# Reshaping an antibody Fv against a Streptomyces ANTAR domain protein

A tryptophan near the end of a helix marks this site on the ANTAR domain-containing protein from Streptomyces. Beside it lie a hydrophobic patch between helices and a short loop carrying an arginine.

Target sequence, possibly a single domain: MPIDAAAHFPIERQYVAIERDDLLKKIAGLEKEVGQLRQALVSHAVIDQAIGMVITHGRLLPDQGWDVLRTVSQNTNTKVRLIAEQIVQWPYSGRLPQDIQQALEAALARA

Starting Fv: VH: QITLKESGPTLVKPTQTLTLTCTVSGFSLTEYHIHWIRQPPGKALEWLGVILMKGNIKYNAAFMSRLTITKDNSKNQVVLTMNNMDPVDTATYYCARNIGFPTTAGYWGQGTLVTVSS VL: DIQMTQSPSSLSASVGDRVTITCKASQDIRSWLAWYQQKPGKAPKLLIYDASNRATGVPDRFSGSGYGTDFTFTISSLQPEDIATYFCQQLYGDPETFGQGTKLEIK

This is the structural model for those sequences.
């Protein structure tokens, strides 16, 4: 018996609502994952740019550049990404925060 | 070997425009800043300005109205232009490169004396 | 502008003496301070940056200290080749400014 009103009424509406709720959960999960991936991509780009600056001025190999950033991060208790942001801004500002500059010069001298 | 050399006229008349060229070698202007600094005879050094590796400039406000700094990365040249010269502008003019990440001027040209008189 | 005042304006000392030159900033410049040596007819030579760091190739007898407004430059054992004028420079504020210099002579 095709009950058009009954087919759209309690059982079908409940089944559609459950399916829509599942899709909304998937969309929210995917949006969160995209946000996390975009954040990681931005962090890698900044860090790579900072490595390029460091190896240029220190005349280092790329792997040494990462080690320098890691050392500066450890010695200043500052995340690598934040160190990298300061280094990337340096060509425009002309100066680094003093604690970062001192740690960076010390790390370059040992490299 | 890092070198900087200032070149240009050594005698300029009052009201004329001074143009000095700093020619660099041993490093790239895309990787370091270049300062211009002058020293009147027997007096303290005066900082005129700096052109950063990306080409943006900081000027000493006291000179800003008549001072222009430009560079050509491919020619390894930084150019100082100063309008309306006066006898008080008589000085030795230096260009200098920063150490590296410290902005401090670590490498200096020999300087060129510019005399402003009739 | 940040004023840099050096003391003394001139100084005479013997080879082997400990020499001290001071520089006072008109406001807090933290450790944004450099020291230069200048011989007659020559460009300044950087000796100390960031208040206490020796530049590459600078002998150990040259040192600097200080933070804030009061800075000290020391030659631990004066040598004949140290005859020069010595300048401080602040790099904290715009414009960068220099001290008037201390002329060092040897007796």
């Amino acid at each position: 018996m095709p009950i058009d009103a009954a087919a759209h009424f309690p059982i079908e509406r409940q089944y559609v609502a459950i399916e829509r709720d599942d899709l909304l959960k998937k969309i929210a999960g995917l949006e969160k994952e995209v946000g996390q991936l975009r954040q990681a991509l931005v962090s890698h780009a900044v860090i790579d740019q900072a490595i390029g600056m460091v190896i240029t001025h220190g005349r280092l190999l790329p792997d040494q550049g990462w080690d320098v950033l890691r050392t500066v991060s450890q010695n200043t208790n500052t995340k690598v990404r934040l160190i990298a942001e300061q280094i990337v801004q340096w060509p425009y500002s002309g100066r680094l925060p003093q604690d970062i500059q001192q740690a960076l010069e010390a790390a370059l001298a040992r490299a | 070997q890092i070198t900087l050399k200032e070149s240009g006229p050594t005698l300029v008349k009052p009201t004329q425009t001074l143009t000095l060229t700093c020619t660099v070698s041993g490093f790239s202007l895309t990787e370091y800043h270049i300062h211009w600094i002058r020293q009147p005879p027997g007096k303290a050094l005066e900082w005129l300005g700096v052109i950063l590796m990306k080409g943006n400039i900081k000027y000493n406000a006291a000179f800003m109205s008549r001072l222009t700094i430009t560079k050509d990365n491919s020619k390894n040249q930084v150019v100082l232009t100063m309008n309306n010269m006066d006898p008080v502008d008589t000085a030795t003019y230096y260009c200098a490169r920063n150490i590296g990440f410290p902005t401090t001027a670590g490498y200096w040209g020999q300087g060129t004396l510019v005399t402003v008189s009739s | 502008d940040i004023q840099m005042t050096q003391s003394p304006s001139s100084l005479s000392a013997s080879v082997g003496d400990r020499v001290t030159i001071t520089c006072k900033a008109s406001q807090d410049i933290r450790s944004w301070l450099a020291w230069y040596q200048q011989k007659p007819g020559k460009a300044p030579k950087l000796l100390i940056y960031d208040a206490s760091n020796r530049a590459t190739g600078v002998p150990d007898r040259f040192s600097g200290s200080g933070y804030g407004t009061d800075f000290t430059f020391t030659i631990s054992s004066l040598q004949p080749e140290d005859i020069a004028t010595y300048f401080c420079q602040q790099l904290y504020g715009d414009p960068e400014t220099f001290g008037q210099g201390t002329k060092l002579e040897i007796k």

Every structure and every change in binding here comes from computation, and none has been measured. Antibody residues carry H: or L: for the heavy or light chain, target residues have no prefix, and numbering is sequential along each chain.

At the start, H:F101 in CDR-H3 sits among M53, V54, H57, I87, W90, L96, L104 and L108. CDR-H2 follows the target from W90 to G94, while the light chain meets R95, Q98 and Q102.

## Round 1: H:L52->A and H:K54->A

Two CDR-H2 residues become alanine: H:L52, which rests on G94, and H:K54, which lies against P91 and Y92. Computed binding drops sharply, and the starting design stays. No reliable pose emerges. Lost packing is a plausible cause, but this pair alone cannot show which mutation matters.

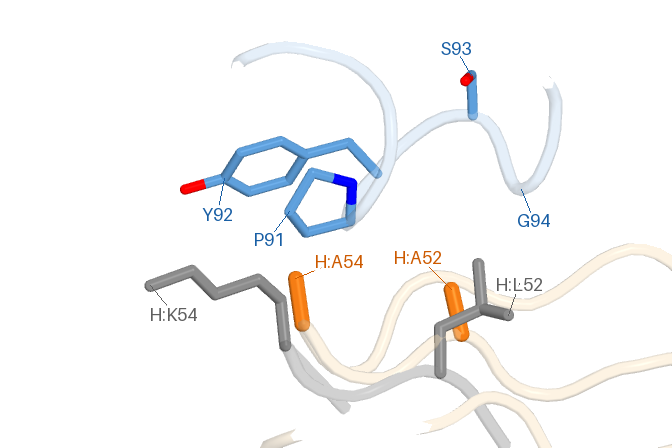
H:L52->A and H:K54->A beside P91, Y92, S93 and G94, with old side chains gray, new ones orange and target residues blue. Dashes in these pictures mark polar contacts in a single prediction; some don't hold up in repeat predictions, and the text doesn't count them.

## Round 2: H:H33->N

In CDR-H1, H:H33 touches W90 and G94, and asparagine takes its place. This is predicted to destabilize the complex severely, leaving its geometry uncertain. Asparagine can mimic some hydrogen bonds of histidine, but probably cannot replace the ring's packing against tryptophan.

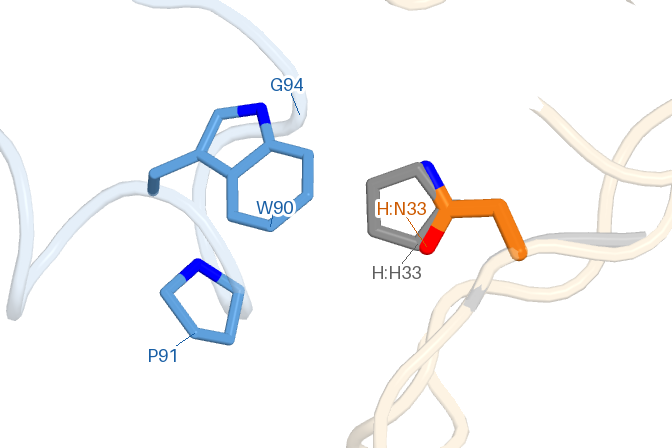
H:H33->N near W90, P91 and G94.

## Round 3: H:L52->H

Histidine replaces the leucine over G94. The mutation is expected to hurt badly, and the Fv can no longer be placed with confidence. A rigid, polar ring may be hard to accommodate in CDR-H2 as it stands.

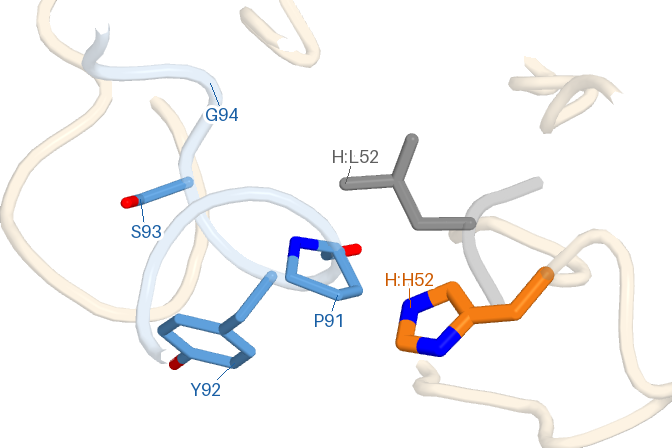
H:L52->H with P91, Y92, S93 and G94.

## Round 4: H:K58->Y and L:L91->W

H:K58 in CDR-H2 hydrogen bonds to the S93 backbone, and L:L91 in CDR-L3 bonds to R95 through its own backbone. With both made aromatic, computed binding falls steeply. There is no trustworthy pose to inspect, though added bulk at either position could crowd the target's loop.

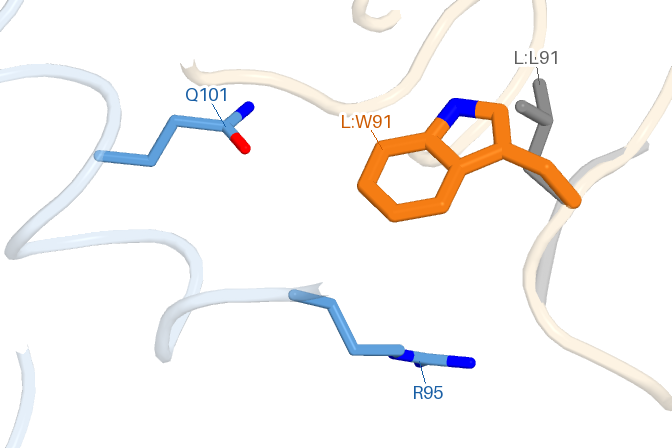
L:L91->W near R95 and Q101, with the variant overlaid on the earlier design's pose.

## Round 5: H:E31->L

H:E31 in CDR-H1 leans on T56 while its backbone hydrogen bonds to H57. Leucine here is predicted to stabilize the complex, and this variant becomes the running best. Both contacts persist. The likely gain is that leucine covers T56 without the cost of partly burying a charge.

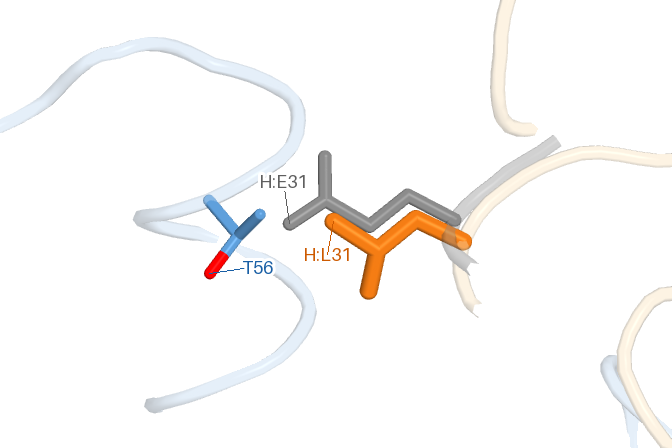
H:E31->L next to T56.

## Round 6: L:S31->E and L:G93->D

L:S31 in CDR-L1 hydrogen bonds to Q98 and Q102, and L:G93 in CDR-L3 grazes R95. Making both acidic is expected to hurt, so neither is kept.

The glutamate retains both partners and adds packing on Q98, while the aspartate hardly reaches R95. Elsewhere, H:H33 leaves W90 and L:Y49 loses a hydrogen bond to E105. Those losses suggest a shifted interface, which either mutation might cause.

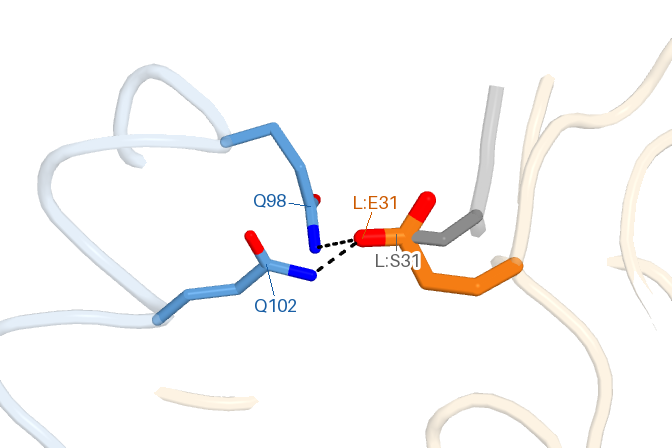
L:S31->E with Q98 and Q102.

## Round 7: H:K58->S

The lysine that reaches the S93 backbone shrinks to serine. Computed binding is essentially unchanged, and the running best keeps lysine. Serine makes no lasting target contact, but L:E96 gains a salt bridge to R95, which may offset the missing bond.

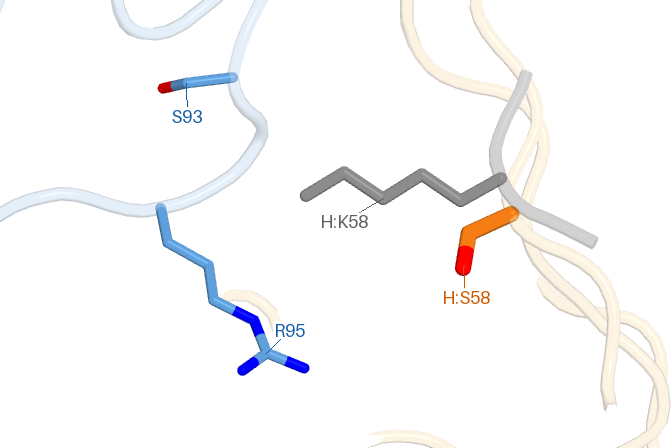
H:K58->S near S93 and R95.

## Round 8: H:F101->M

H:F101 occupies the hydrophobic patch, with its backbone bonded to W90. Switching to methionine is predicted to destabilize the complex greatly, and no dependable pose remains. Hydrophobicity alone seems insufficient, as a slender, flexible chain probably cannot fill the space as a flat ring does.

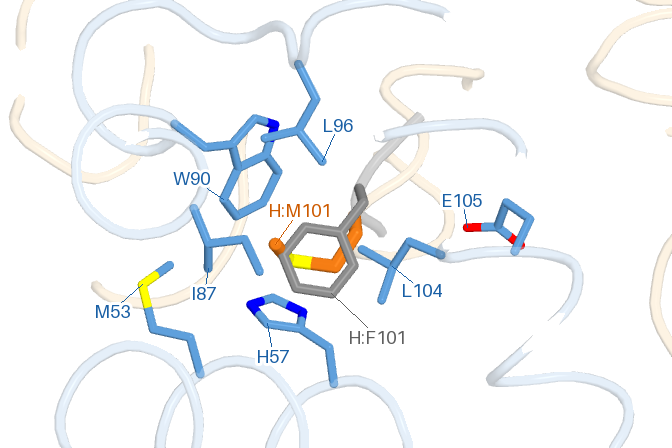
H:F101->M among M53, H57, I87, W90, L96, L104 and E105.

## Round 9: L:R30->Q

L:R30 in CDR-L1, which only brushes Q98, becomes glutamine. This is expected neither to help nor to hurt, and it is not retained. Glutamine is just as peripheral, and a lost contact between H:L52 and Y92 has no evident cost.

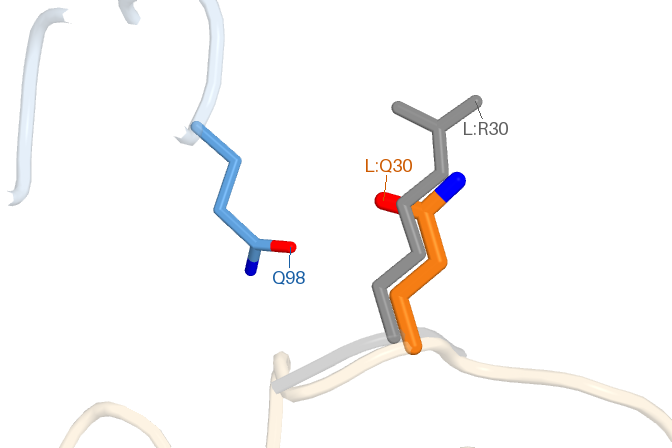
L:R30->Q beside Q98.

## Round 10: H:L52->A and L:G93->E

In the running best, H:L52 spans Y92, S93 and G94, while L:G93 skims R95. With alanine and glutamate in their respective places, computed binding goes down and the pair is dropped.

Alanine reaches only Y92, and glutamate stays at the fringe of R95. H:H33 also loses W90, and H:N56 loses its bond to the Y92 backbone. The leucine's bulk may help seat these neighbors.

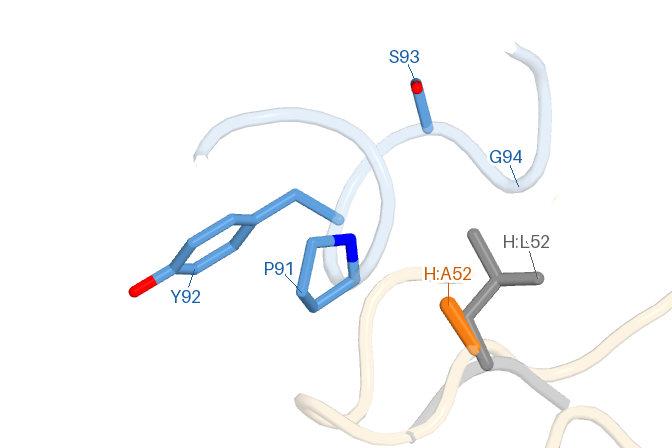
H:L52->A with P91, Y92, S93 and G94.

## Round 11: L:G93->E

The glycine at the edge of R95 now becomes glutamate on its own. Computed binding holds level, and glycine stays. The acid still scarcely meets R95, a reminder that nearby opposite charges need not pair. This points to H:L52->A as the likely liability in round 10.

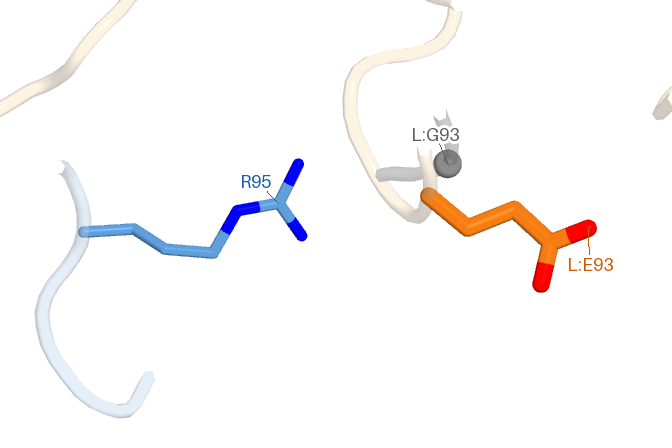
L:G93->E near R95.

## Round 12: H:K54->A

H:K54, lying along P91 and Y92, is trimmed to alanine with H:L52 intact. The mutation is expected to help, and it joins H:E31->L in the running best.

Alanine keeps both contacts and adds a backbone-to-backbone hydrogen bond with P91, perhaps because a small side chain lets the loop settle closer. The loss in round 1 therefore probably comes from H:L52->A or from the combination.

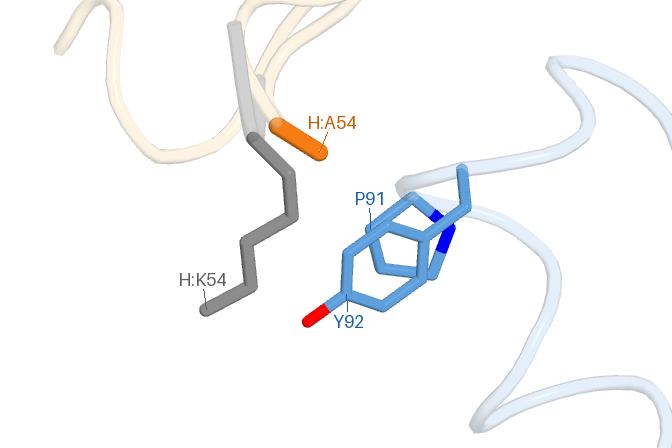
H:K54->A against P91 and Y92.

## Round 13: H:M53->G

H:M53 in CDR-H2 contacts W90, P91 and the target's own M53. Removing its side chain is predicted to destabilize the complex, so methionine remains. Glycine has only a glancing contact with P91, and H:F101 loses V54. Less nonpolar packing and a floppier loop could both contribute.

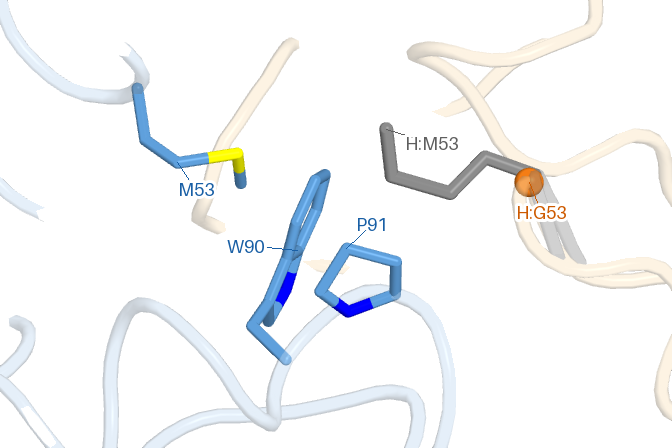
H:M53->G with the target's M53, W90 and P91.

## Round 14: H:L52->H

H:L52, now resting on S93 and G94, again becomes histidine, this time alongside H:L31 and H:A54. Computed binding stays about the same, and leucine is kept.

Histidine lies against Y92 and S93 and bonds to the Y92 backbone. H:H33 gains P91, and the L:S31 backbone bonds to Q98, but H:K58 gives up S93 and approaches the like charge of R95. These changes may cancel. The contrast with round 3 suggests that context matters, possibly because nearby H:A54 leaves the ring more room.

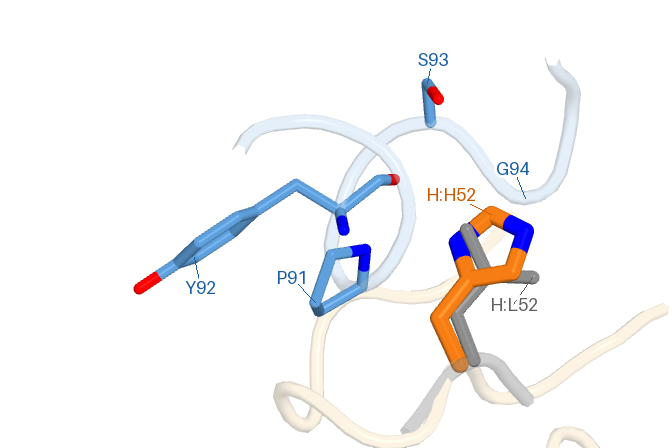
H:L52->H beside P91, Y92, S93 and G94.

## Round 15: H:T103->P and L:S31->A

H:T103 in CDR-H3, in faint contact with G94 and Q101, becomes proline, while L:S31, bonded to Q98 and Q102, becomes alanine. Computed binding goes up, and both enter the running best.

Proline sits against R95, and alanine bonds to Q98 through its backbone, although H:K58 ends up near R95. Proline may add packing and stiffen CDR-H3, but neither mutation is tested alone, so the gain belongs to the pair.

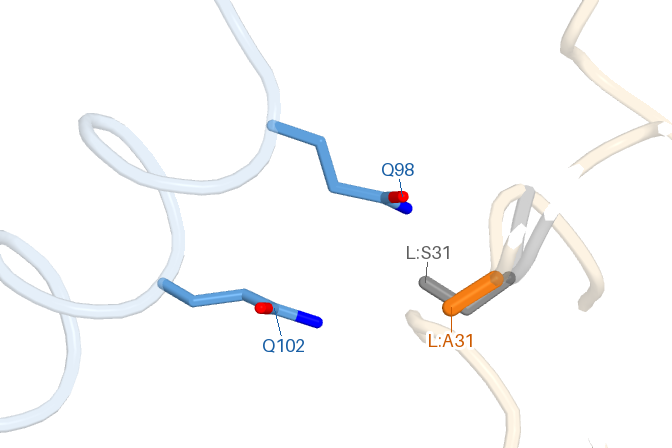
L:S31->A with Q98 and Q102.

## The design with H:E31->L, H:K54->A, H:T103->P and L:S31->A

The best design overall: VH: QITLKESGPTLVKPTQTLTLTCTVSGFSLTLYHIHWIRQPPGKALEWLGVILMAGNIKYNAAFMSRLTITKDNSKNQVVLTMNNMDPVDTATYYCARNIGFPPTAGYWGQGTLVTVSS VL: DIQMTQSPSSLSASVGDRVTITCKASQDIRAWLAWYQQKPGKAPKLLIYDASNRATGVPDRFSGSGYGTDFTFTISSLQPEDIATYFCQQLYGDPETFGQGTKLEIK

Its computed binding is far above that of the starting Fv, and its interface is predicted with confidence.

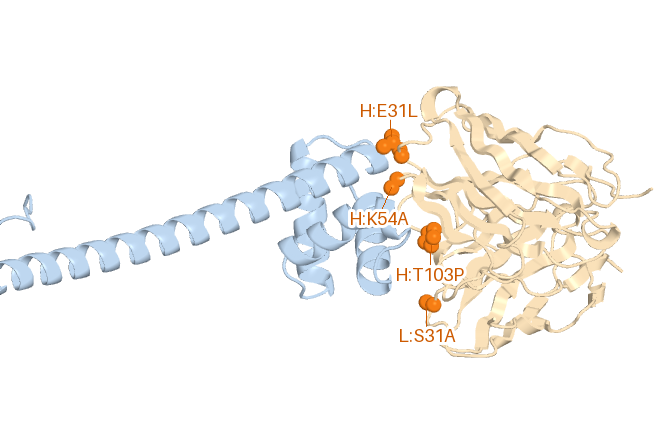
The whole final complex, with the target pale blue, the Fv pale orange and side chains that differ from the start as orange spheres.

## What this target wants

The predictions favor an aromatic ring at H:101 in the hydrophobic patch, with histidine at H:33 and a substantial nonpolar side chain at H:53 against W90. They prefer leucine to glutamate at H:31, over T56. Along P91 to G94, they favor a small residue at H:54 and more bulk at H:52, where leucine serves throughout and histidine depends on its surroundings.

In the best model, R95 is held by L:W32, H:P103, the L:L91 backbone and a salt bridge from L:E96. Proline at H:103 is favored together with alanine at L:31. Serine at H:58, glutamine at L:30 and glutamate at L:93 make little predicted difference.

The changes to avoid, by these predictions, are removing the rings at H:33 and H:101, cutting back H:52 or H:53, placing large aromatics at both H:58 and L:91, and making L:31 and L:93 acidic together.